The surface this nanobody covers is largely helical, a mix of nonpolar and charged side chains bordered by a short strand and loops. It belongs to an integrase DNA-binding domain-containing protein from Sphingomonadales.

Target sequence: MPLKELEVRYASRRSKDYKLGDGGGLYLLVRPTGSRLWRMKYRFDGKEKLLSFGRYPEVTLAEARLRRAEAKLALARGEDPGPRAAVL

Starting nanobody: QWQLVESGGGLVQAGGSLRLSCTASGFTFSLYIMGWYRQTAGNEREWVAFILRVGIADYADSVKGRFTISRDNAKNTVYLQMNSLKPEDTAVYYCAALQFLGSTLIKYWGQGTPVTVSS

The predicted pose of the binder on its target:
Amino acid sequence: MPLKELEVRYASRRSKDYKLGDGGGLYLLVRPTGSRLWRMKYRFDGKEKLLSFGRYPEVTLAEARLRRAEAKLALARGEDPGPRAAVL
Amino acid sequence: QWQLVESGGGLVQAGGSLRLSCTASGFTFSLYIMGWYRQTAGNEREWVAFILRVGIADYADSVKGRFTISRDNAKNTVYLQMNSLKPEDTAVYYCAALQFLGSTLIKYWGQGTPVTVSS
Repeated sequence: MPLKELEVRYASRRSKDYKLGDGGGLYLLVRPTGSRLWRMKYRFDGKEKLLSFGRYPEVTLAEARLRRAEAKLALARGEDPGPRAAVL
Repeated sequence: QWQLVESGGGLVQAGGSLRLSCTASGFTFSLYIMGWYRQTAGNEREWVAFILRVGIADYADSVKGRFTISRDNAKNTVYLQMNSLKPEDTAVYYCAALQFLGSTLIKYWGQGTPVTVSS
């Protein structure tokens, strides 16, 4: 089930890490410290890999989903979305 | 000099249309995800639409079917065609260029263009 904004906004810490999944490999990791971190699990060249998309609320649910869409397009082209160079 | 300049805002009656433009300079436009956000007084800036480098677009539920984002990389310009406008679309509309640097999202903002939709 895709996340709702309120679920992300009010996700509270627990004694251990837990995850709230949005689908397509994207999830919110909630740390015992209260930190809420965007992560995406994916596979490339037969290996399971992990991307970090930053912290909620600096990166909103819509923006995390945008990064997921970009990563999925790279994967569809046979490219690893992990190594993305800054261009400026 | 890095710049995003919005235009096309104004006053329009409900049911009407406006086309917003945002022209970029000082950076390689084709390498960025472009978006439109909007903000009403006392509220957080909210996402309206994104367009990926390859032209694939997505929209907030409140504007789907009414708004269309497009980009012209040769003109360094992103557009928002806003049809069937409602009073609740009244806001300042901001153009944004988005860049992920590792786990950091950097947003570059324009100055905003006000849109007022009267009933």

Every structure and every effect on binding described here comes from computation, with no experiment behind it. Residues are numbered sequentially along each chain, without an antibody numbering scheme. Mutations are always in the binder, and each mutant is built from and compared with the template, the best design so far.

## V54I/K107N

Problem: How does V54I/K107N compare with the template in affinity?

Solution: It is predicted to fall far short. In the template, CDR3 Lys107 forms a salt bridge with target Glu63, while CDR2 Val54 only grazes target Leu73 and Arg77. Neutral asparagine cannot supply that charge pairing, a plausible cause of the loss. However, the mutant cannot be placed reliably on the target, and the two effects cannot be separated.

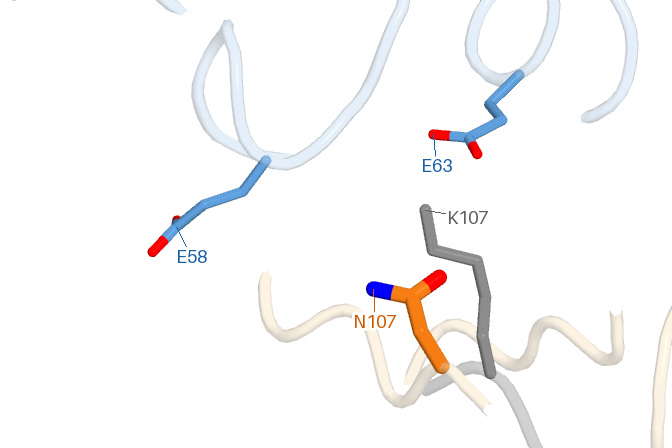
K107N beside target Glu58 and Glu63, with the old side chain gray, the new one orange and target residues blue. Throughout, dashed lines are the polar contacts of just the one model drawn; a bond that most other predictions lack is treated as absent in the text.

## Y32R

Problem: Is Y32R deleterious to binding?

Solution: No, it is predicted to be neutral, and the template stays. Tyr32 in CDR1 only brushes target Val87, and arginine finds no lasting partner. Elsewhere, binder Val54 replaces Ile56 against target Leu73, and binder Leu31 leaves target Val87, apparently at little net cost.

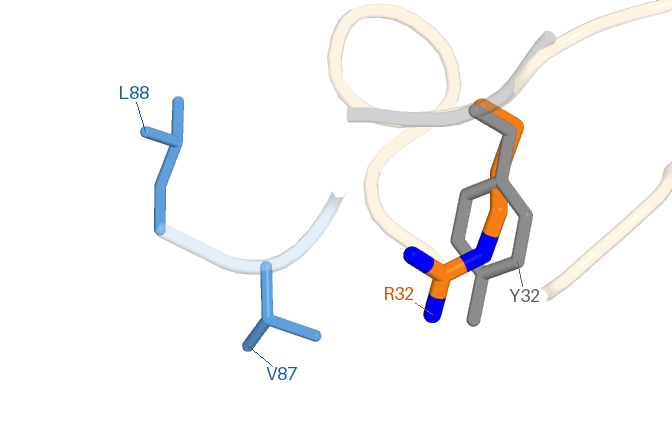
Y32R with target Val87 and Leu88.

## D58Y

Problem: Does D58Y push affinity up or down?

Solution: Up, in the model. Asp58 in CDR2 has no steady contact, whereas tyrosine rests against target Leu66 and Ala69. Its ring probably covers nonpolar helix surface that a short, charged side chain suits poorly. D58Y enters the template.

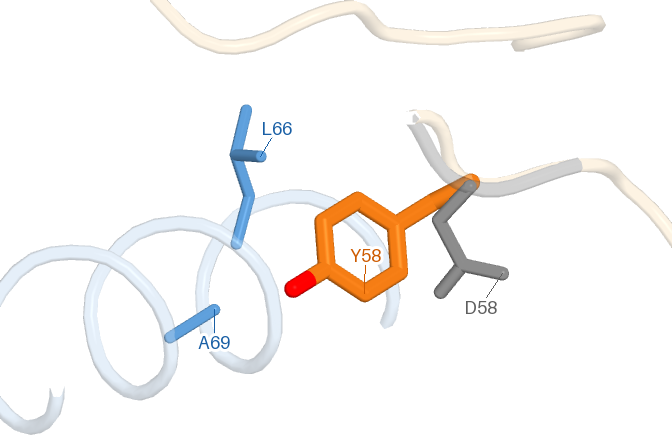
D58Y with target Leu66 and Ala69.

## F100W/G102N

Problem: Does F100W/G102N help, hurt or make no difference?

Solution: It helps predicted binding, and both mutations are kept. In CDR3, Phe100 lies against target Arg67; the larger tryptophan keeps that contact and reaches target Phe53 and Val59. Binder Gly102 skims target Ser52, and asparagine adds only a faint touch on target Arg84. The broader ring seems the likelier contributor, although this pair alone cannot establish that.

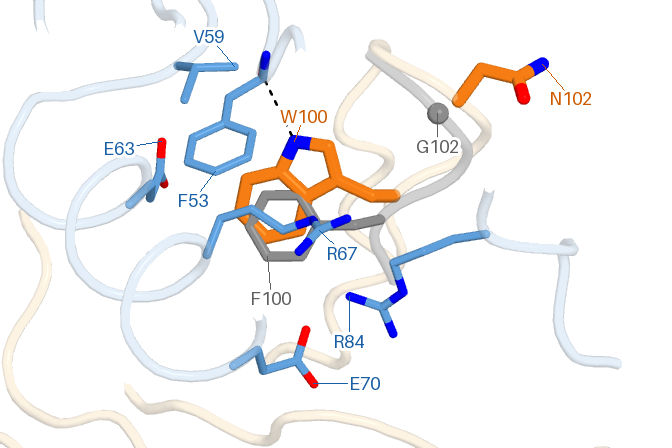
F100W/G102N with target Phe53, Val59, Glu63, Arg67, Glu70 and Arg84.

## I33M

Problem: How does the I33M mutant bind, relative to the template?

Solution: It is expected to bind much as the template does, and is not kept. At this CDR1 position, isoleucine and methionine both meet target Leu66 and Glu70, so one nonpolar chain seems to stand in for the other. A new contact between binder Leu52 and target Ala69 brings no evident benefit.

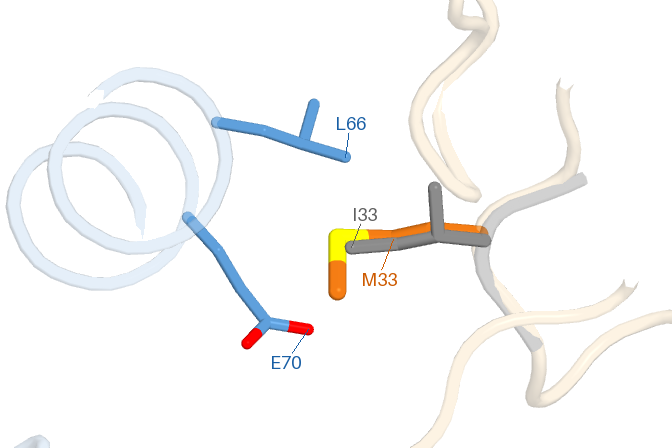
I33M with target Leu66 and Glu70.

## I33S/W100F

Problem: Which word fits binding by I33S/W100F, stronger or weaker?

Solution: Weaker, by prediction. Binder Ser33 still touches target Leu66 and trades isoleucine's packing against target Glu70 for a hydrogen bond. Binder Phe100 keeps target Arg67 but gives up Phe53 and Val59. Among other shifts, binder Tyr58 leaves target Leu66 as binder Leu98 meets it. Both mutated side chains shrink, and the hydrogen bond apparently fails to repay the lost packing.

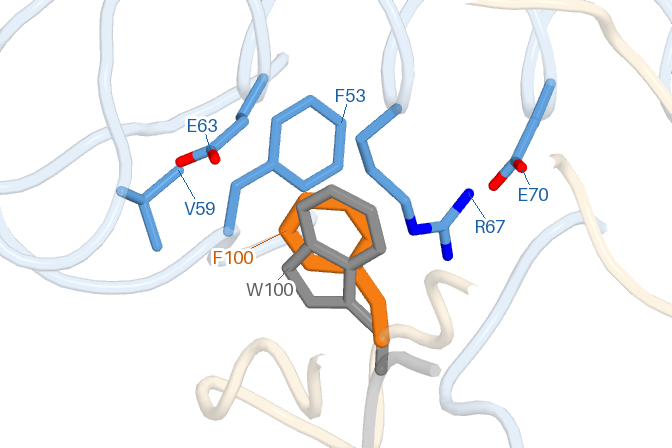
W100F with target Phe53, Val59, Glu63, Arg67 and Glu70.

## Q99Y/W100Y

Problem: Where does the affinity of Q99Y/W100Y stand against the template's?

Solution: Its computed affinity falls far below. In the template, CDR3 Gln99 touches target Ala86 and hydrogen bonds to the backbone of target Val87, while Trp100 spans target Phe53, Val59 and Arg67. The double mutant yields no trustworthy bound arrangement, so we cannot say what either tyrosine does or which is responsible.

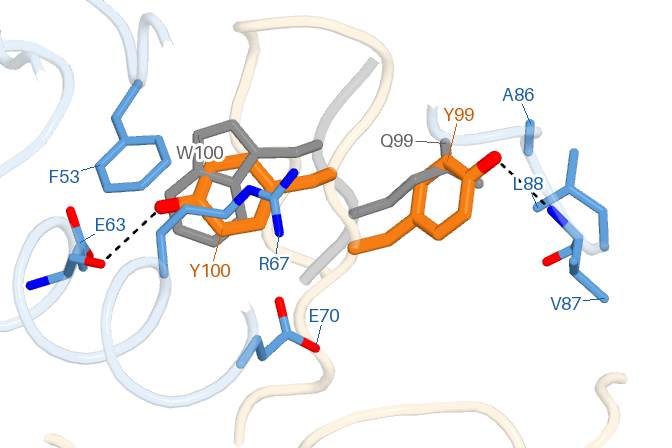
Q99Y/W100Y with target residues including Phe53, Arg67, Ala86 and Val87.

## Y58D/N102G

Problem: Does Y58D/N102G harm binding?

Solution: Yes, it is predicted to be deleterious. Returning binder position 58 to aspartate removes the contacts with target Leu66 and Ala69, while glycine at 102 loses only a glancing contact with target Arg84. Since D58Y alone is an improvement, the missing tyrosine is the likelier cause.

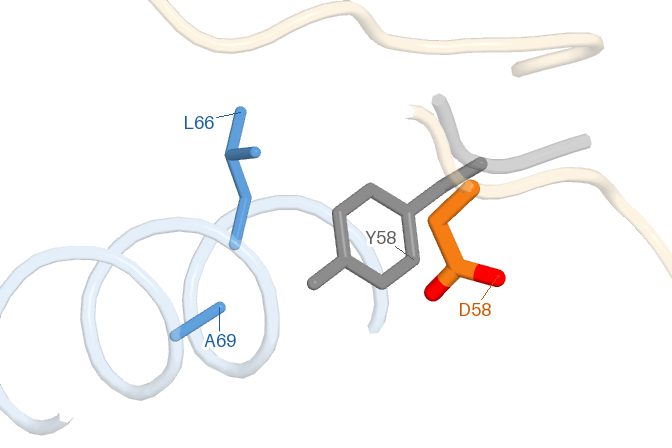
Y58D with target Leu66 and Ala69.

## L101Y

Problem: Which way does L101Y move affinity?

Solution: Neither way, the model suggests, so leucine stays. Both side chains at this CDR3 position lean on target Ala86, and the ring finds no additional partner. Binder Tyr32 loses the hydrogen bond it makes to the backbone of target Val87 in the current template, without a clear penalty.

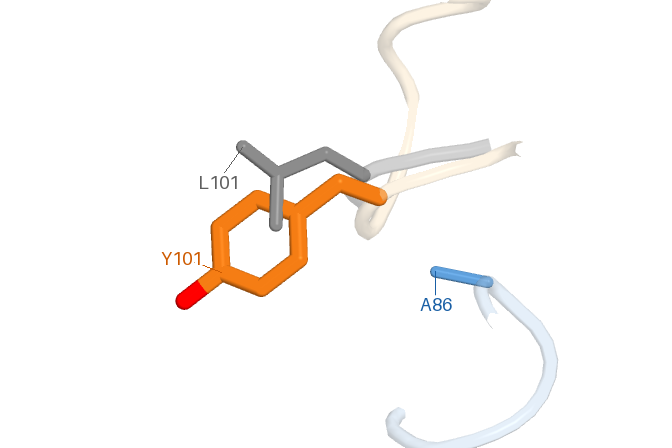
L101Y with target Ala86.

## N102Q

Problem: Would you rate N102Q helpful, harmful or neutral?

Solution: Neutral for predicted binding, and it is not adopted. Binder Asn102 lightly touches target Ser52 and Arg84; glutamine, one methylene longer, grazes only Ser52. Neither amide engages the target firmly, which may be why length matters little.

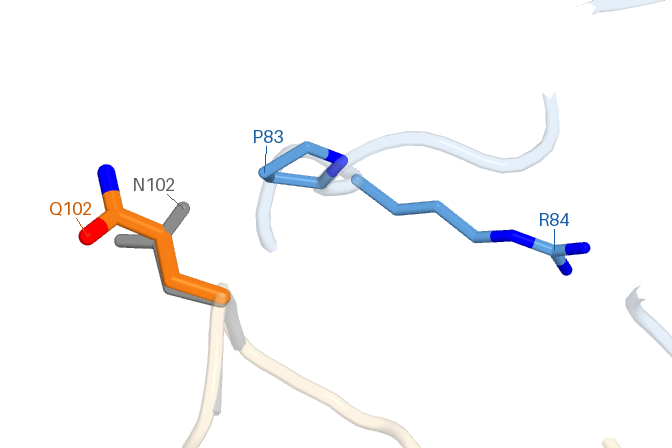
N102Q with target Pro83 and Arg84.

## F50M

Problem: How would you describe binding by F50M beside the template?

Solution: It is modelled to bind more weakly. Phe50 in CDR2 covers target Ala62 and Leu66, but methionine retains only Leu66. A flat, rigid ring probably fills this stretch of helix better than a flexible chain. Elsewhere, binder Leu31 and Tyr32 lose contacts with target Val87, and binder Arg53 no longer sits near the like charge of target Arg84.

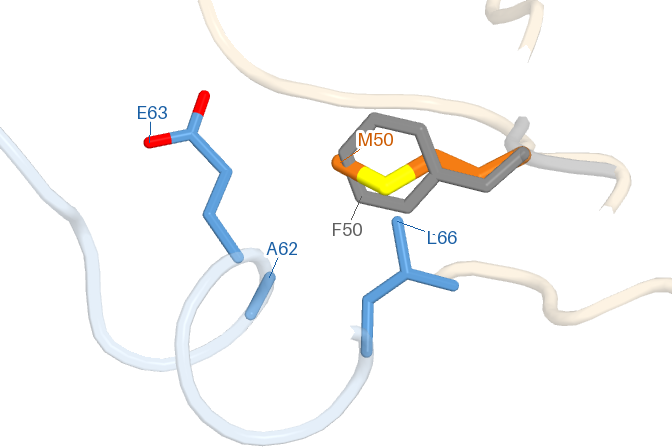
F50M with target Ala62, Glu63 and Leu66.

## F27N

Problem: Is binding stronger or weaker with F27N?

Solution: Neither; the predictions are about equal, and the template stands. Neither phenylalanine nor asparagine at this CDR1 position keeps contact with the target. Binder Leu31 and Tyr32 again lose contacts with target Val87, which suggests that those contribute little.

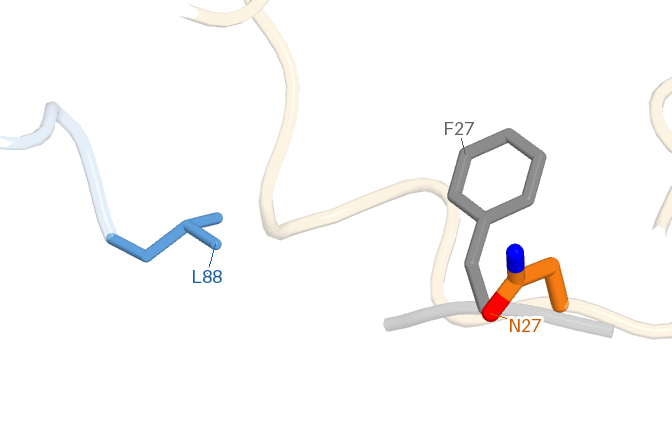
F27N with target Leu88.

## F27L/W100Q

Problem: How does F27L/W100Q measure up to the template in affinity?

Solution: It trails by a wide margin in the prediction. Binder position 27 stays out of contact, while Gln100 keeps target Arg67 but loses tryptophan's reach to target Phe53 and Val59. New contacts, binder Leu52 with target Glu70 and binder Leu105 with target Arg67, evidently do not compensate. Given the tolerance of F27N, losing the indole ring is the more probable cause.

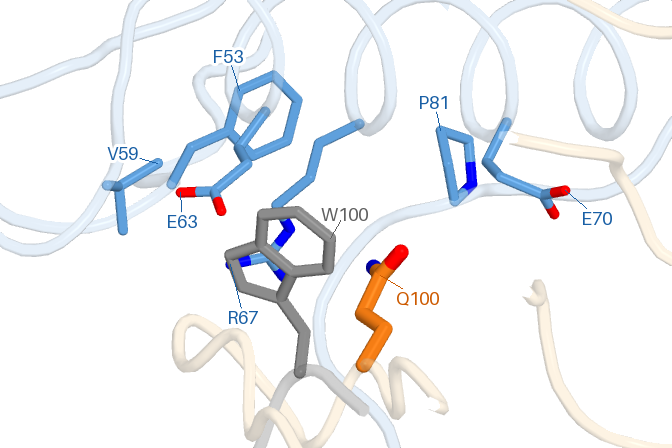
W100Q with target Phe53, Val59, Glu63, Arg67, Glu70 and Pro81.

## Y32R/W100Y

Problem: Is Y32R/W100Y detrimental to binding?

Solution: Yes, severely so in the model. Binder Arg32 keeps the hydrogen bond to the backbone of target Val87 but loses the packing there. Binder Tyr100 stays against target Arg67 and hydrogen bonds to the backbone of target Glu63, yet leaves target Phe53 and Val59. The backbone hydrogen bond between binder Ser103 and target Gly54 also disappears. Y32R alone is neutral on the starting template, so suspicion falls on tyrosine as a substitute for tryptophan.

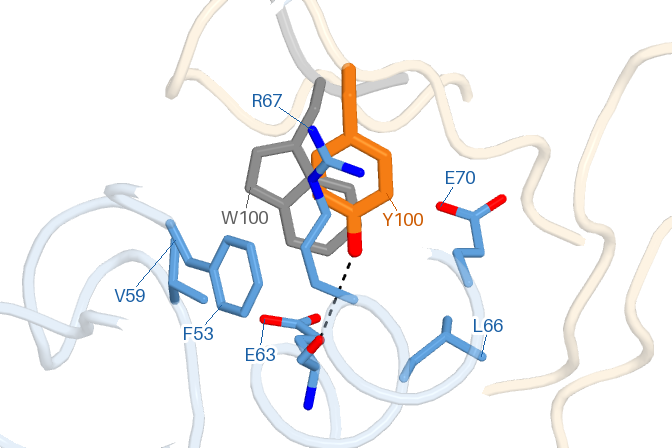
W100Y with target Phe53, Val59, Glu63, Leu66, Arg67 and Glu70.

## Q99R

Problem: Do you expect Q99R to send affinity up or down?

Solution: Predicted affinity goes up, and Q99R joins the template. Binder Gln99 touches target Ala86 and hydrogen bonds to the backbone of target Val87, whereas arginine has no persistent partner. Binder Leu31, Tyr32 and Leu101 also lose contacts with that tail of the target. These changes do not explain the gain, although they suggest that holding the tail is unnecessary.

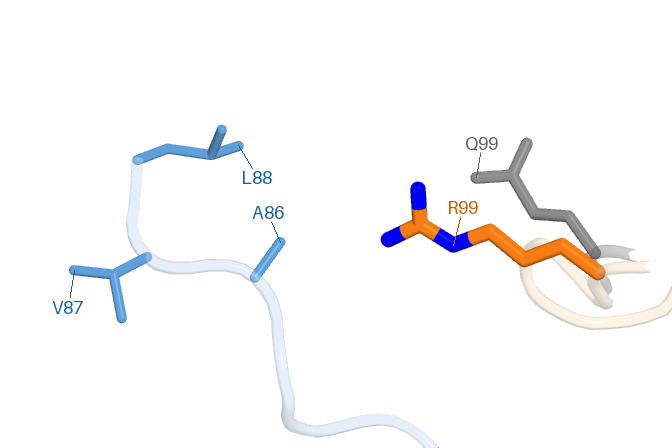
Q99R with target Ala86, Val87 and Leu88.

## W100F

Problem: Does W100F on its own help, hurt or leave binding alone?

Solution: It hurts computed binding. In this template, Trp100 sits against target Phe53, Glu63 and Arg67 and hydrogen bonds to the Phe53 backbone. Phenylalanine keeps target Glu63 and Arg67 but loses both interactions with Phe53. This single mutation isolates the value of tryptophan, which probably lies in its reach and its ring NH donor.

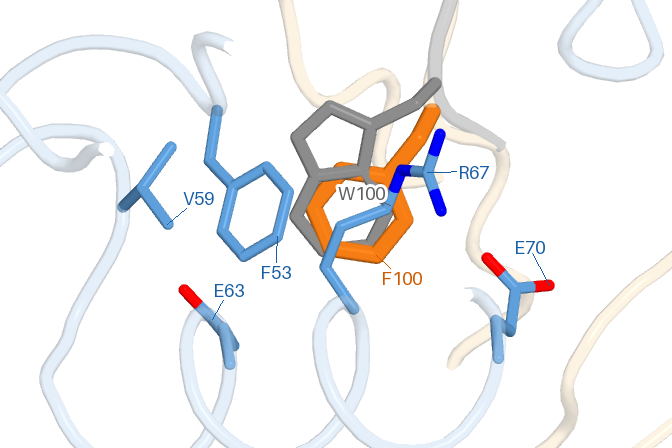
W100F with target Phe53, Val59, Glu63, Arg67 and Glu70.

## R53E/L98N

Problem: How does R53E/L98N bind compared with the template?

Solution: It is predicted to bind far more weakly. In the template, CDR2 Arg53 just brushes target Glu70, and CDR3 Leu98 rests on target Glu63. The new glutamate could repel target Glu70, and asparagine could forfeit leucine's packing. With no dependable model of the mutant complex, both ideas remain conjecture.

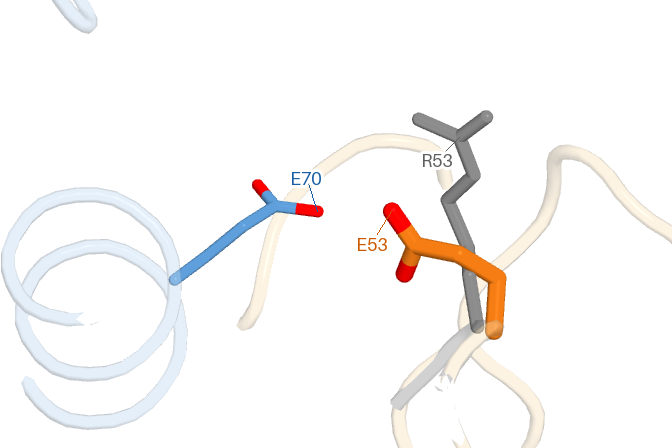
R53E near target Glu70, with the mutant laid onto the template's pose.

## What the target asks of a binder

The best design carries D58Y/Q99R/F100W/G102N, and its predicted binding is far better than that of the starting nanobody.

Final sequence: QWQLVESGGGLVQAGGSLRLSCTASGFTFSLYIMGWYRQTAGNEREWVAFILRVGIAYYADSVKGRFTISRDNAKNTVYLQMNSLKPEDTAVYYCAALRWLNSTLIKYWGQGTPVTVSS

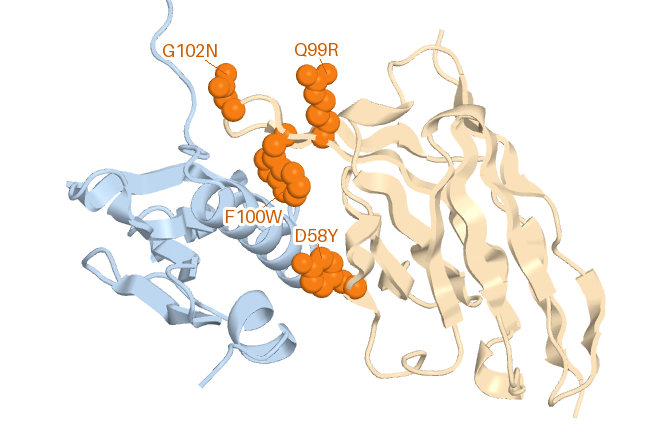
The final complex, with the target pale blue, the binder pale orange and side chains that differ from the start as orange spheres.

The predictions favor aromatic cover for the target helix: binder Phe50 over target Ala62 and Leu66, and binder Tyr58 over target Leu66 and Ala69. Binder Ile33, Trp47, Leu52 and Ile56 complete this nonpolar face, with methionine tolerated at 33. At binder position 100 they favor tryptophan, which lies against target Arg67 while reaching the strand at target Phe53.

Around target Glu63, the final model places a hydrogen bond from binder Tyr37, a salt bridge from Lys107 and packing from Leu98 and Leu105. Binder Glu44 also pairs with target Arg9, but none of these residues is tested alone. Arginine is preferred to glutamine at binder position 99 for reasons the contacts leave open, while positions 27, 32, 101 and 102 tolerate the single mutations tried.

The predictions argue against smaller replacements for binder Trp100, methionine at 50 and aspartate at 58. Paired mutations also suggest caution in removing the charge of binder Lys107, making position 98 polar or placing an acid at 53. They give little reason to pursue the target's tail at the expense of covering its helix and the adjoining strand.